Target, a Kazal-type serine protease inhibitor domain-containing protein from Cyclobacteriaceae (possibly a single domain of it): MISLVFVSLLFFQCQEEQKPHDCIDQSKINDYGACYDIFAPVCGCDGNTYSNDCYAQNAGVLSFTQGACSEKN

Starting antibody Fv, heavy and light variable domains: VH: EVQLQQSGAELVRPGASVKLSCTASGFTITKYYIHWVKQRPEQGLEWIGRINPLNGDTRYAPKFQDKATITADTSSNTAYLQLSSLTSEDTAVYYCTRSNIYTPPILDYWGQGTTLTVSS VL: DIQMTQTTSSLSASLGDRVTISCRASQDIKKALNWYQQKPDGTVKLLIYYTSSLQSGVPSRFSGSGSGTDYSLTISNLEQEDIATYFCQQFLDGVLTFGGGTKLEIK

Predicted complex (target, then binder):
Amino acid sequence: MISLVFVSLLFFQCQEEQKPHDCIDQSKINDYGACYDIFAPVCGCDGNTYSNDCYAQNAGVLSFTQGACSEKN
Amino acid sequence: EVQLQQSGAELVRPGASVKLSCTASGFTITKYYIHWVKQRPEQGLEWIGRINPLNGDTRYAPKFQDKATITADTSSNTAYLQLSSLTSEDTAVYYCTRSNIYTPPILDYWGQGTTLTVSS
Amino acid sequence: DIQMTQTTSSLSASLGDRVTISCRASQDIKKALNWYQQKPDGTVKLLIYYTSSLQSGVPSRFSGSGSGTDYSLTISNLEQEDIATYFCQQFLDGVLTFGGGTKLEIK
């Protein structure tokens, strides 16, 4: 009795919630953590630029490279 | 939809204290630094400081360390700027603005400003 | 504190002109610089972040460049709505500082 429409919606939601590389570890997100404020940007595996490694780690980012994402040009 | 609504104009006497408010709508302040910026007439902008409303972490420009106190109340989605021992040098427009706590401090939305007049 | 200097406090130009507004830092700020527009009514908007990135909704006639201590905002094809004061702001060390502003007027 479950329509193909319901199966399709569940399938899309599951696919969108699963990341191939697990860039963000939800258990490592720390909104309460204080960070130093020196701008030393890193580019997260999620494609976002973070102010520094402390901010990337507090956002739950598992890997990042030196420099802002825009500097890859 | 994203708005920072600031309290109304204030006229105060020298030596008094004042507390200005900044209420967010269209977002919750717990994911943002809330900043305060001073602008005296025909002068530039001066950053006062900022707060992380979730954990109370504050940072101030050295000039304002003994003048300003920034607080927040997450239940009312509101940040505050308290200014003490007011003098004519405190006569200015005061803006609140925000930045995302994880990304570089980019002040993307600004309140309308609150005019403070300190009259001797 | 890192001092930001906009030596031109006022600038007058014609519609259609290309205008460049300069900003100098007292030390290398490693491109940690934003530009803001303040309209005559006091409204403040972000234009450019991280030296050269255009904020969403900002016309492409605005552009930013620079490195080290020297930065600039360029407005090509100047329009009437560009009457405003323009401020640079650095964010290198967690103590934000602004330039003194450049007021742009149209002849």
């Amino acid at each position: 009795m479950i329509s193909l429409v319901f199966v399709s919606l569940l399938f899309f939601q599951c696919q969108e919630e699963q990341k191939p590389h697990d860039c963000i570890d939800q258990s490592k997100i720390n909104d309460y953590g204080a960070c130093y404020d020196i701008f030393a940007p890193v580019c997260g595996c999620d494609g976002n630029t973070y102010s520094n490694d402390c901010y990337a780690q507090n956002a739950g980012v598992l890997s990042f490279t030196q420099g802002a994402c825009s500097e890859k040009n | 939809e994203v708005q920072l609504q600031q309290s109304g104009a204030e006229l105060v006497r020298p030596g008094a204290s004042v507390k200005l408010s900044c209420t967010a709508s269209g977002f919750t302040i717990t994911k943002y630094y809330i900043h305060w910026v001073k602008q005296r007439p025909e002068q530039g902008l001066e950053w006062i400081g900022r707060i992380n409303p979730l954990n109370g972490d504050t940072r101030y420009a050295p000039k304002f360390q003994d003048k300003a106190t920034i607080t927040a109340d997450t239940s009312s989605n509101t940040a505050y700027l308290q200014l003490s021992s007011l003098t004519s040098e405190d006569t200015a427009v005061y803006y609140c603005t925000r930045s995302n706590i994880y990304t570089p401090p980019i002040l993307d939305y600004w309140g309308q400003g609150t005019t403070l007049t300190v009259s001797s | 504190d890192i001092q930001m200097t906009q030596t031109t406090s006022s600038l007058s130009a014609s519609l259609g002109d290309r205008v460049t507004i300069s900003c100098r830092a007292s030390q290398d700020i490693k491109k940690a610089l934003n530009w803001y527009q303040q309209k005559p009514d006091g409204t403040v908007k972000l234009l450019i972040y991280y030296t050269s990135s255009l904020q969403s909704g900002v016309p492409s006639r605005f552009s930013g460049s620079g490195s080290g201590t020297d930065y600039s905002l360029t407005i090509s094809n100047l329009e009437q709505e560009d009457i405003a004061t323009y401020f640079c702001q650095q964010f290198l060390d967690g103590v934000l500082t602004f330039g003194g502003g450049t007021k742009l007027e149209i002849k």

The site on the target comprised loops bearing D31, Y32, D37 and F39, a strand from N48 to Y50 followed by S51, a helical patch of Y55, N58 and A59, and A68 and E71 near the C terminus. Residues are numbered sequentially along each chain, not by an antibody convention. All structures and binding effects described here were computed, not measured. Each mutant was built on and compared with the parent, the best design at that point.

Heavy R59Y replaced a CDR-H2 arginine that formed a salt bridge with target D37. Predicted affinity was lower. The tyrosine hardly reached D37, and a neutral ring probably could not make up for the lost charge pairing.

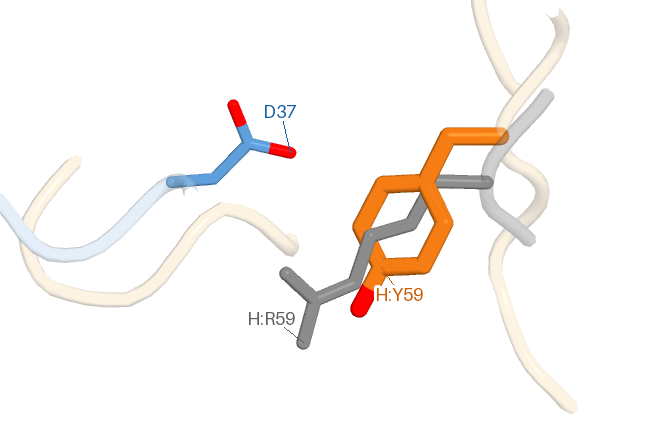
Heavy R59Y beside target D37, with the old side chain gray, the new one orange and target residues blue. Throughout, dashed lines are the polar contacts of just the one model drawn; the text counts only contacts that most of the models share.

Heavy L54Y changed a leucine that rested against target D31 and Y32. This mutant was a poorer predicted binder. The tyrosine kept both contacts and added a hydrogen bond to Y32, so the contacts did not explain the loss. The larger ring may have suited this loop less well.

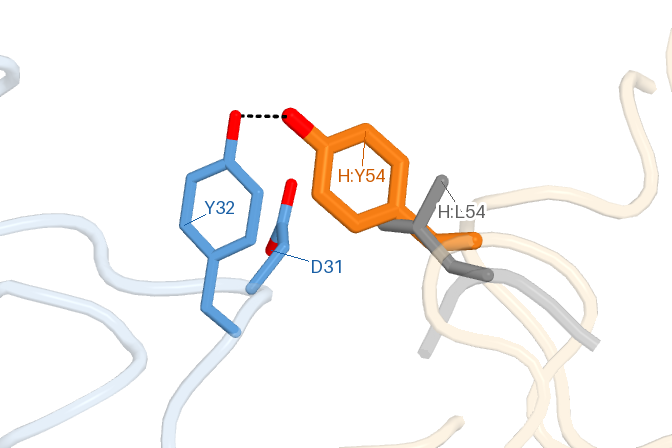
Heavy L54Y with target D31 and Y32.

Heavy R50I and P104V were combined with light Y50D and L92F. In the parent, heavy R50 paired with target D37, and heavy P104 lay against target F39 and T49. Light Y50 touched target F39 and A68 and hydrogen-bonded to E71, while light L92 made a backbone hydrogen bond with F39. Predicted affinity was far lower, and the complex could not be modelled reliably. Losing a salt bridge and placing an aspartate near target E71 were plausible causes, but no edit was isolated.

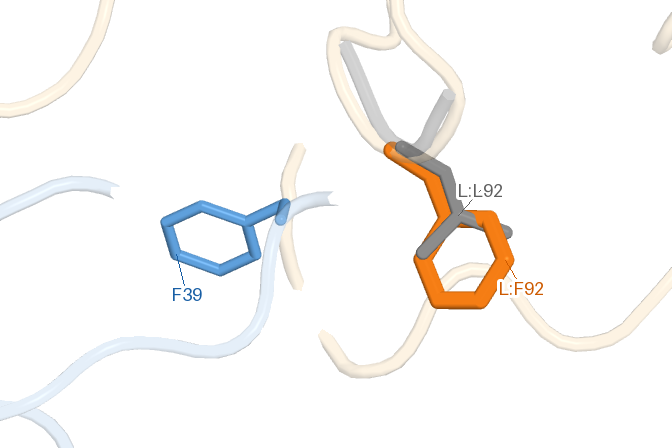
Light L92F near target F39, with the mutant laid onto the parent's pose.

Heavy N52R, at an asparagine that only grazed target D31, was paired with heavy L54Y, at the leucine against D31 and Y32. The pair was predicted to diminish binding. R52 lay against D31 and hydrogen-bonded to its backbone, and Y54 again bonded to Y32. Since L54Y had also been unfavorable alone, it was the likelier cause.

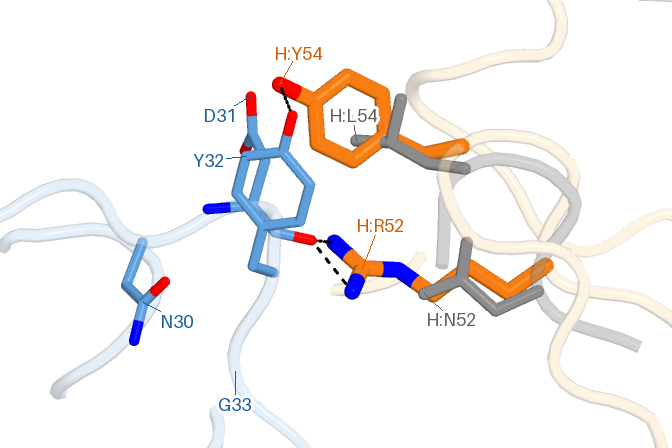
Heavy L54Y and N52R with target N30, D31, Y32 and G33.

Light F91Y added a hydroxyl to a CDR-L3 ring that contacted target F39. The edit was predicted to be deleterious. The contact persisted and the hydroxyl found no partner on the target, leaving no clear explanation.

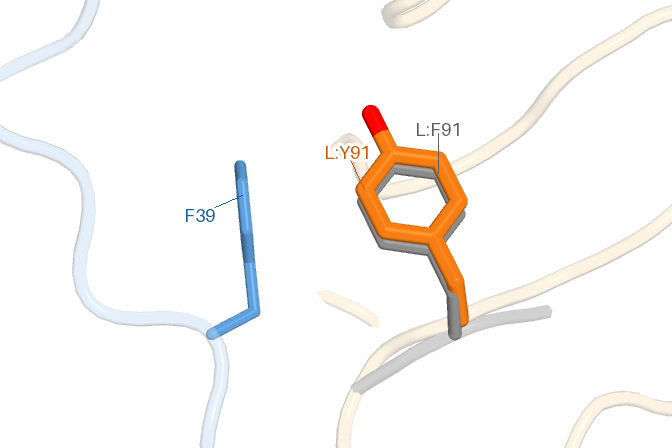
Light F91Y with target F39.

Heavy R59G came with light A32K, Y50L and L92I. Heavy R59 had paired with target D37, all three light residues had contacted target F39, and light Y50 had also reached A68 and E71. The result was a far poorer predicted binder, with no dependable binding geometry. The lost salt bridge or a long, charged lysine crowding F39 could have contributed, though the edits could not be separated.

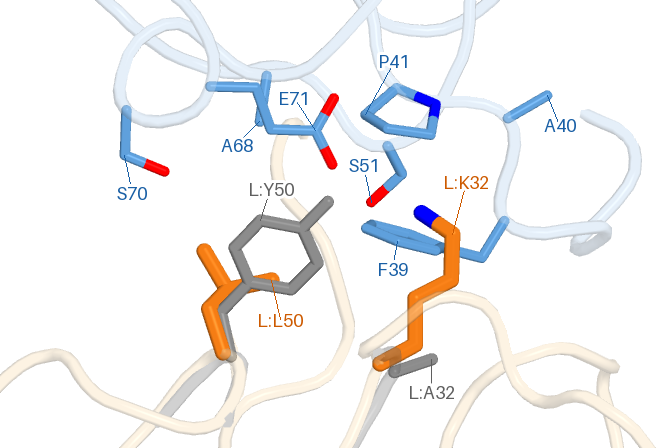
Light Y50L and A32K, laid onto the parent's pose, near target F39, A40, P41, S51, A68, S70 and E71.

Heavy P104I replaced a CDR-H3 proline that sat against target F39 and T49. It was predicted to boost binding, and this mutant became the parent. I104 lay along target T49, Y50 and S51 and made a backbone hydrogen bond with T49. Proline has no amide hydrogen, so the edit probably let the loop pair with the target strand. Elsewhere, light K31 gained a salt bridge with target E71, while heavy Y33, R50 and N55 lost their polar links to target Y55, D37 and Y32, respectively.

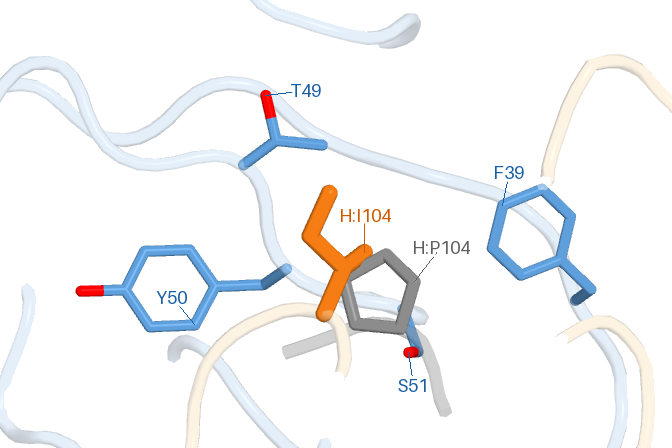
Heavy P104I with target F39, T49, Y50 and S51.

Heavy L54I altered the branching of the leucine against target D31 and Y32. Predicted affinity was about the same, and the parent was kept. Isoleucine made the same contacts, suggesting that either aliphatic shape fitted.

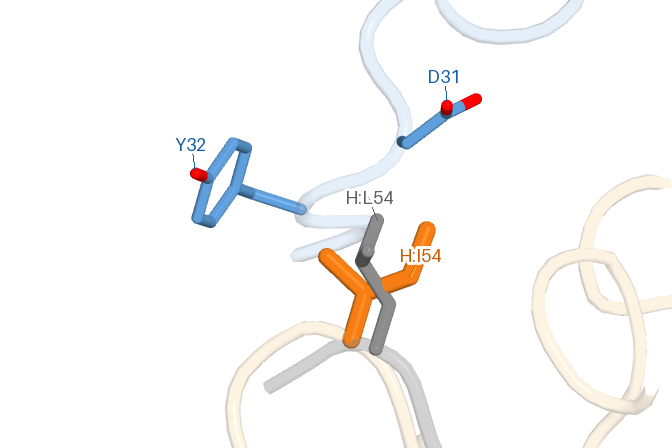
Heavy L54I with target D31 and Y32.

Heavy N52R was next made alone, replacing the asparagine at the fringe of target D31. It was predicted to be neutral and was not retained. The arginine contacted D31 and hydrogen-bonded to its backbone but formed no salt bridge. That bond may have only repaid the cost of ordering a long side chain.

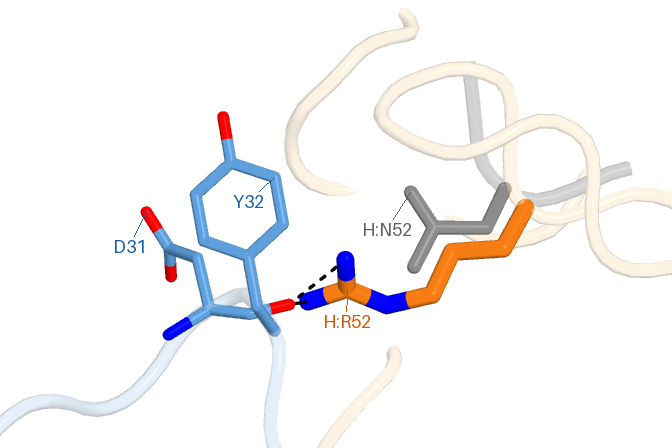
Heavy N52R with target D31 and Y32.

Heavy N55Q lengthened an asparagine that touched target Y32. Predicted binding was essentially unchanged, so the parent stood. Glutamine kept the contact and added hydrogen bonds to the backbone of target D31 and Y32, which perhaps merely replaced bonds to water.

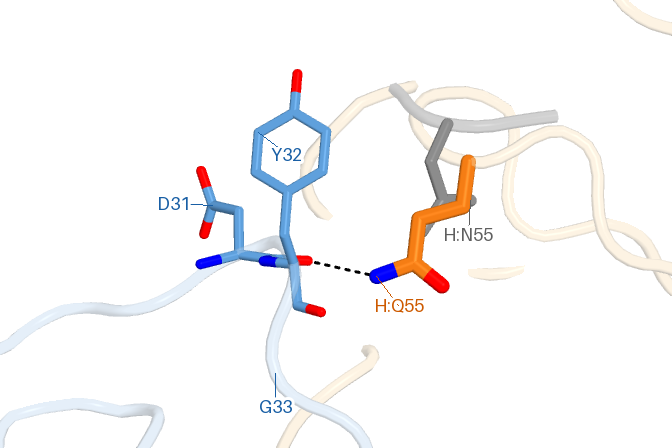
Heavy N55Q with target D31, Y32 and G33.

Heavy I101V shortened a residue that only brushed target Y55. The mutant was neither a better nor a poorer predicted binder and was set aside. Valine stayed just as peripheral, so the missing methyl probably had little to do.

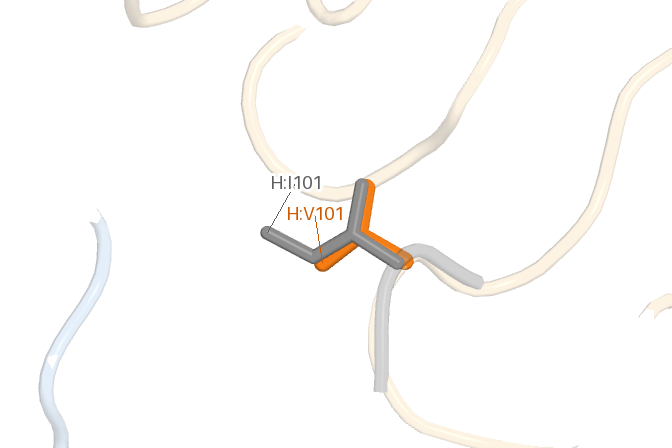
Heavy I101V, with no target residue close enough to be drawn.

Light F91Y and L92Y together changed neighboring residues that both contacted target F39. The pair was predicted to be neutral and was not adopted. Both tyrosines touched F39, and Y92 made a backbone hydrogen bond with it. Heavy N52 and N55 gained bonds to the target backbone, but heavy I104 lost its bond with target T49, so gains and losses may have cancelled.

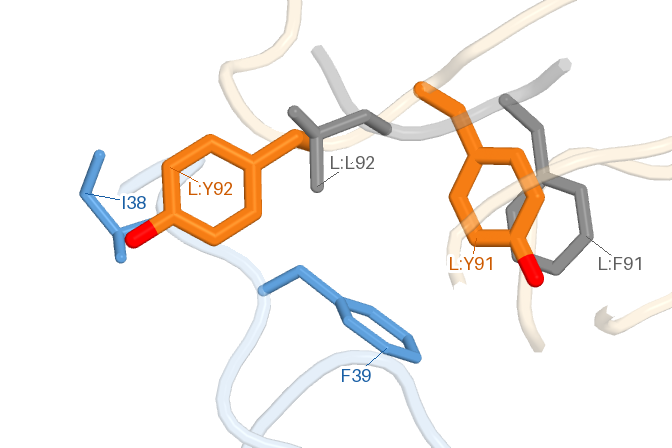
Light L92Y and F91Y with target I38 and F39.

Heavy N52R and L54I were joined by light F91Y and L96Y. Heavy N52 had grazed target D31, heavy L54 had touched D31 and Y32, light F91 had met F39, and light L96 had made no lasting target contact. Predicted affinity was higher, and all four edits passed into the new parent. R52 hydrogen-bonded to the backbone of target D31 and G33, I54 and Y91 preserved the old contacts, and Y96 stayed off the target. Heavy I104 traded its contact with target Y50 for one with F39. The first three edits had not helped singly and L96Y was never tested alone, so none could take the credit.

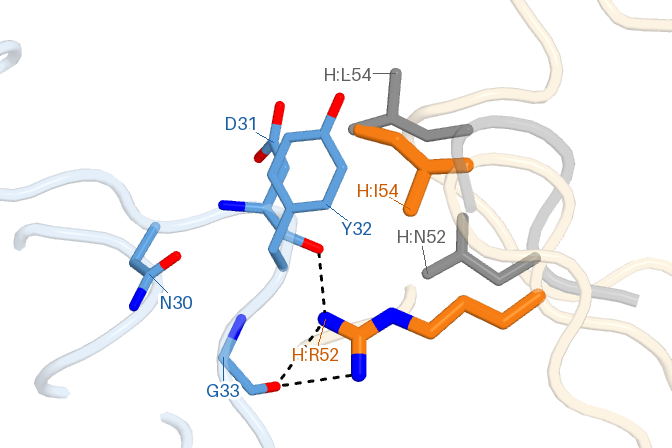
Heavy L54I and N52R with target N30, D31, Y32 and G33.

Light L92Y was then made by itself, at the leucine against target F39. It yielded a better predicted binder and was carried forward. The tyrosine made a backbone hydrogen bond with F39 and reached target I38, probably covering more hydrophobic surface. The earlier F91Y and L92Y pair had not gained that I38 contact, so the benefit seemed to depend on the surrounding residues.

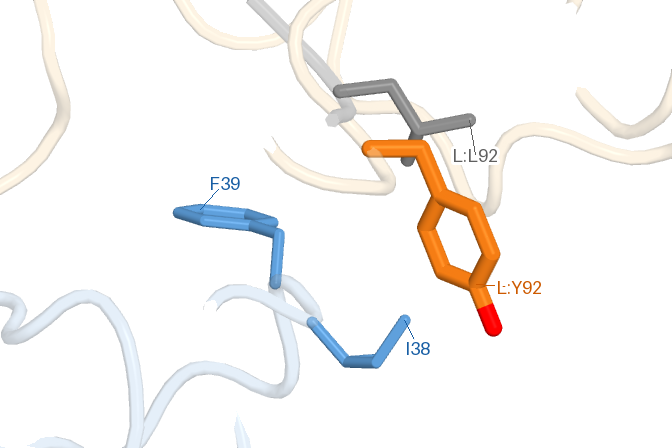
Light L92Y with target I38 and F39.

Heavy Y33L and N55V replaced a tyrosine that, in this parent, again hydrogen-bonded to target Y55, and an asparagine that touched target Y32. Predicted affinity held roughly level, and the parent remained. L33 lost steady contact with the target, while V55 still met Y32. Heavy R50 lost the salt bridge it had regained with target D37, but heavy K31 formed one with target D31 and light Y50 reached target P41, possibly in compensation.

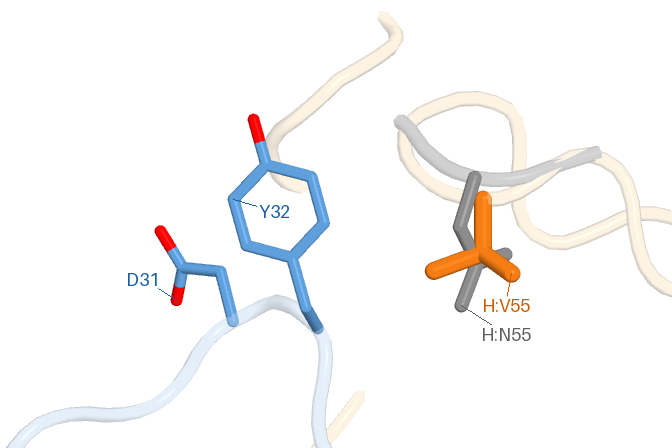
Heavy N55V with target D31 and Y32.

Heavy T103R changed a threonine that lay against target T49 and Y50 and bonded through its backbone to S51. The edit was predicted to be neutral and was dropped. Arginine touched target N48 and Y50 and kept the S51 bond, although heavy I104 lost its bond with T49. The main chain seemed to matter more here than the side chain.

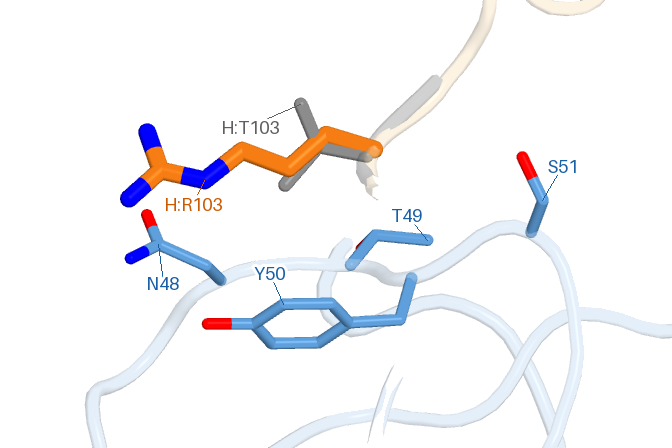
Heavy T103R with target N48, T49, Y50 and S51.

Heavy N100P and Y102F were made together. N100 had no persistent target contact, whereas Y102 nestled among target Y50, Y55, N58 and A59, hydrogen-bonded to D31 and made a backbone bond with S51. The pair was predicted to be beneficial and became the parent. F102 gave up the D31 bond but kept the rest, and P100 stayed clear of the target. Proline may have stiffened CDR-H3, or phenylalanine may have been easier to bury, but neither edit was tried alone.

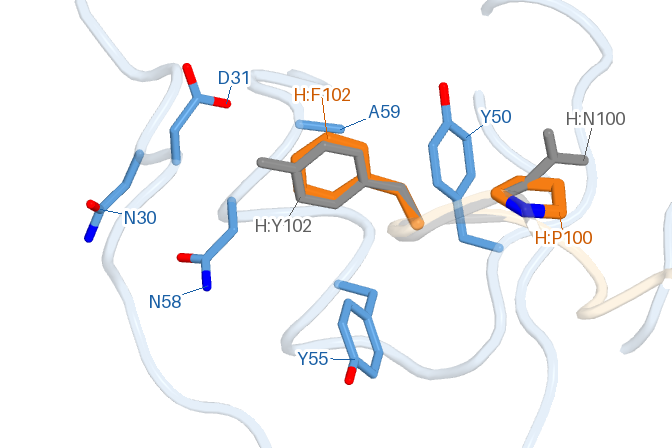
Heavy Y102F and N100P with target N30, D31, Y50, Y55, N58 and A59.

That mutant was the best overall, a far better predicted binder than the start, with a confidently modelled interface. It carried heavy N52R, L54I, N100P, Y102F and P104I, and light F91Y, L92Y and L96Y.

Final design: VH: EVQLQQSGAELVRPGASVKLSCTASGFTITKYYIHWVKQRPEQGLEWIGRIRPINGDTRYAPKFQDKATITADTSSNTAYLQLSSLTSEDTAVYYCTRSPIFTIPILDYWGQGTTLTVSS VL: DIQMTQTTSSLSASLGDRVTISCRASQDIKKALNWYQQKPDGTVKLLIYYTSSLQSGVPSRFSGSGSGTDYSLTISNLEQEDIATYFCQQYYDGVYTFGGGTKLEIK

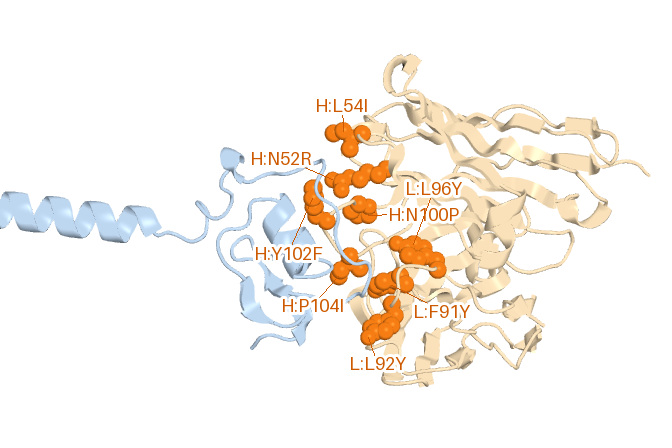
The final complex, with the target pale blue, the binder pale orange and side chains that differ from the start as orange spheres.

The predictions favored a CDR-H3 whose backbone at heavy 102 to 104 paired with target T49 and S51. That meant isoleucine rather than proline at heavy 104, and an aromatic ring, with no need for a hydroxyl, at heavy 102 against target Y50, Y55, N58 and A59. The best models surrounded target F39 with heavy I104 and P105, a small light A32 and the rings of light Y50 and Y91, while tyrosine at light 92 extended the cover to target I38. They met the target's acids with positive charge: heavy R50 and R59 at D37, and light K31 at E71.

At target D31 and Y32, the predictions favored leucine or isoleucine at heavy 54, and extra hydrogen bonds alone brought no gain. They argued against tyrosine at heavy 54, against giving up heavy R59, and against changing several contacts around target D37 and F39 at once.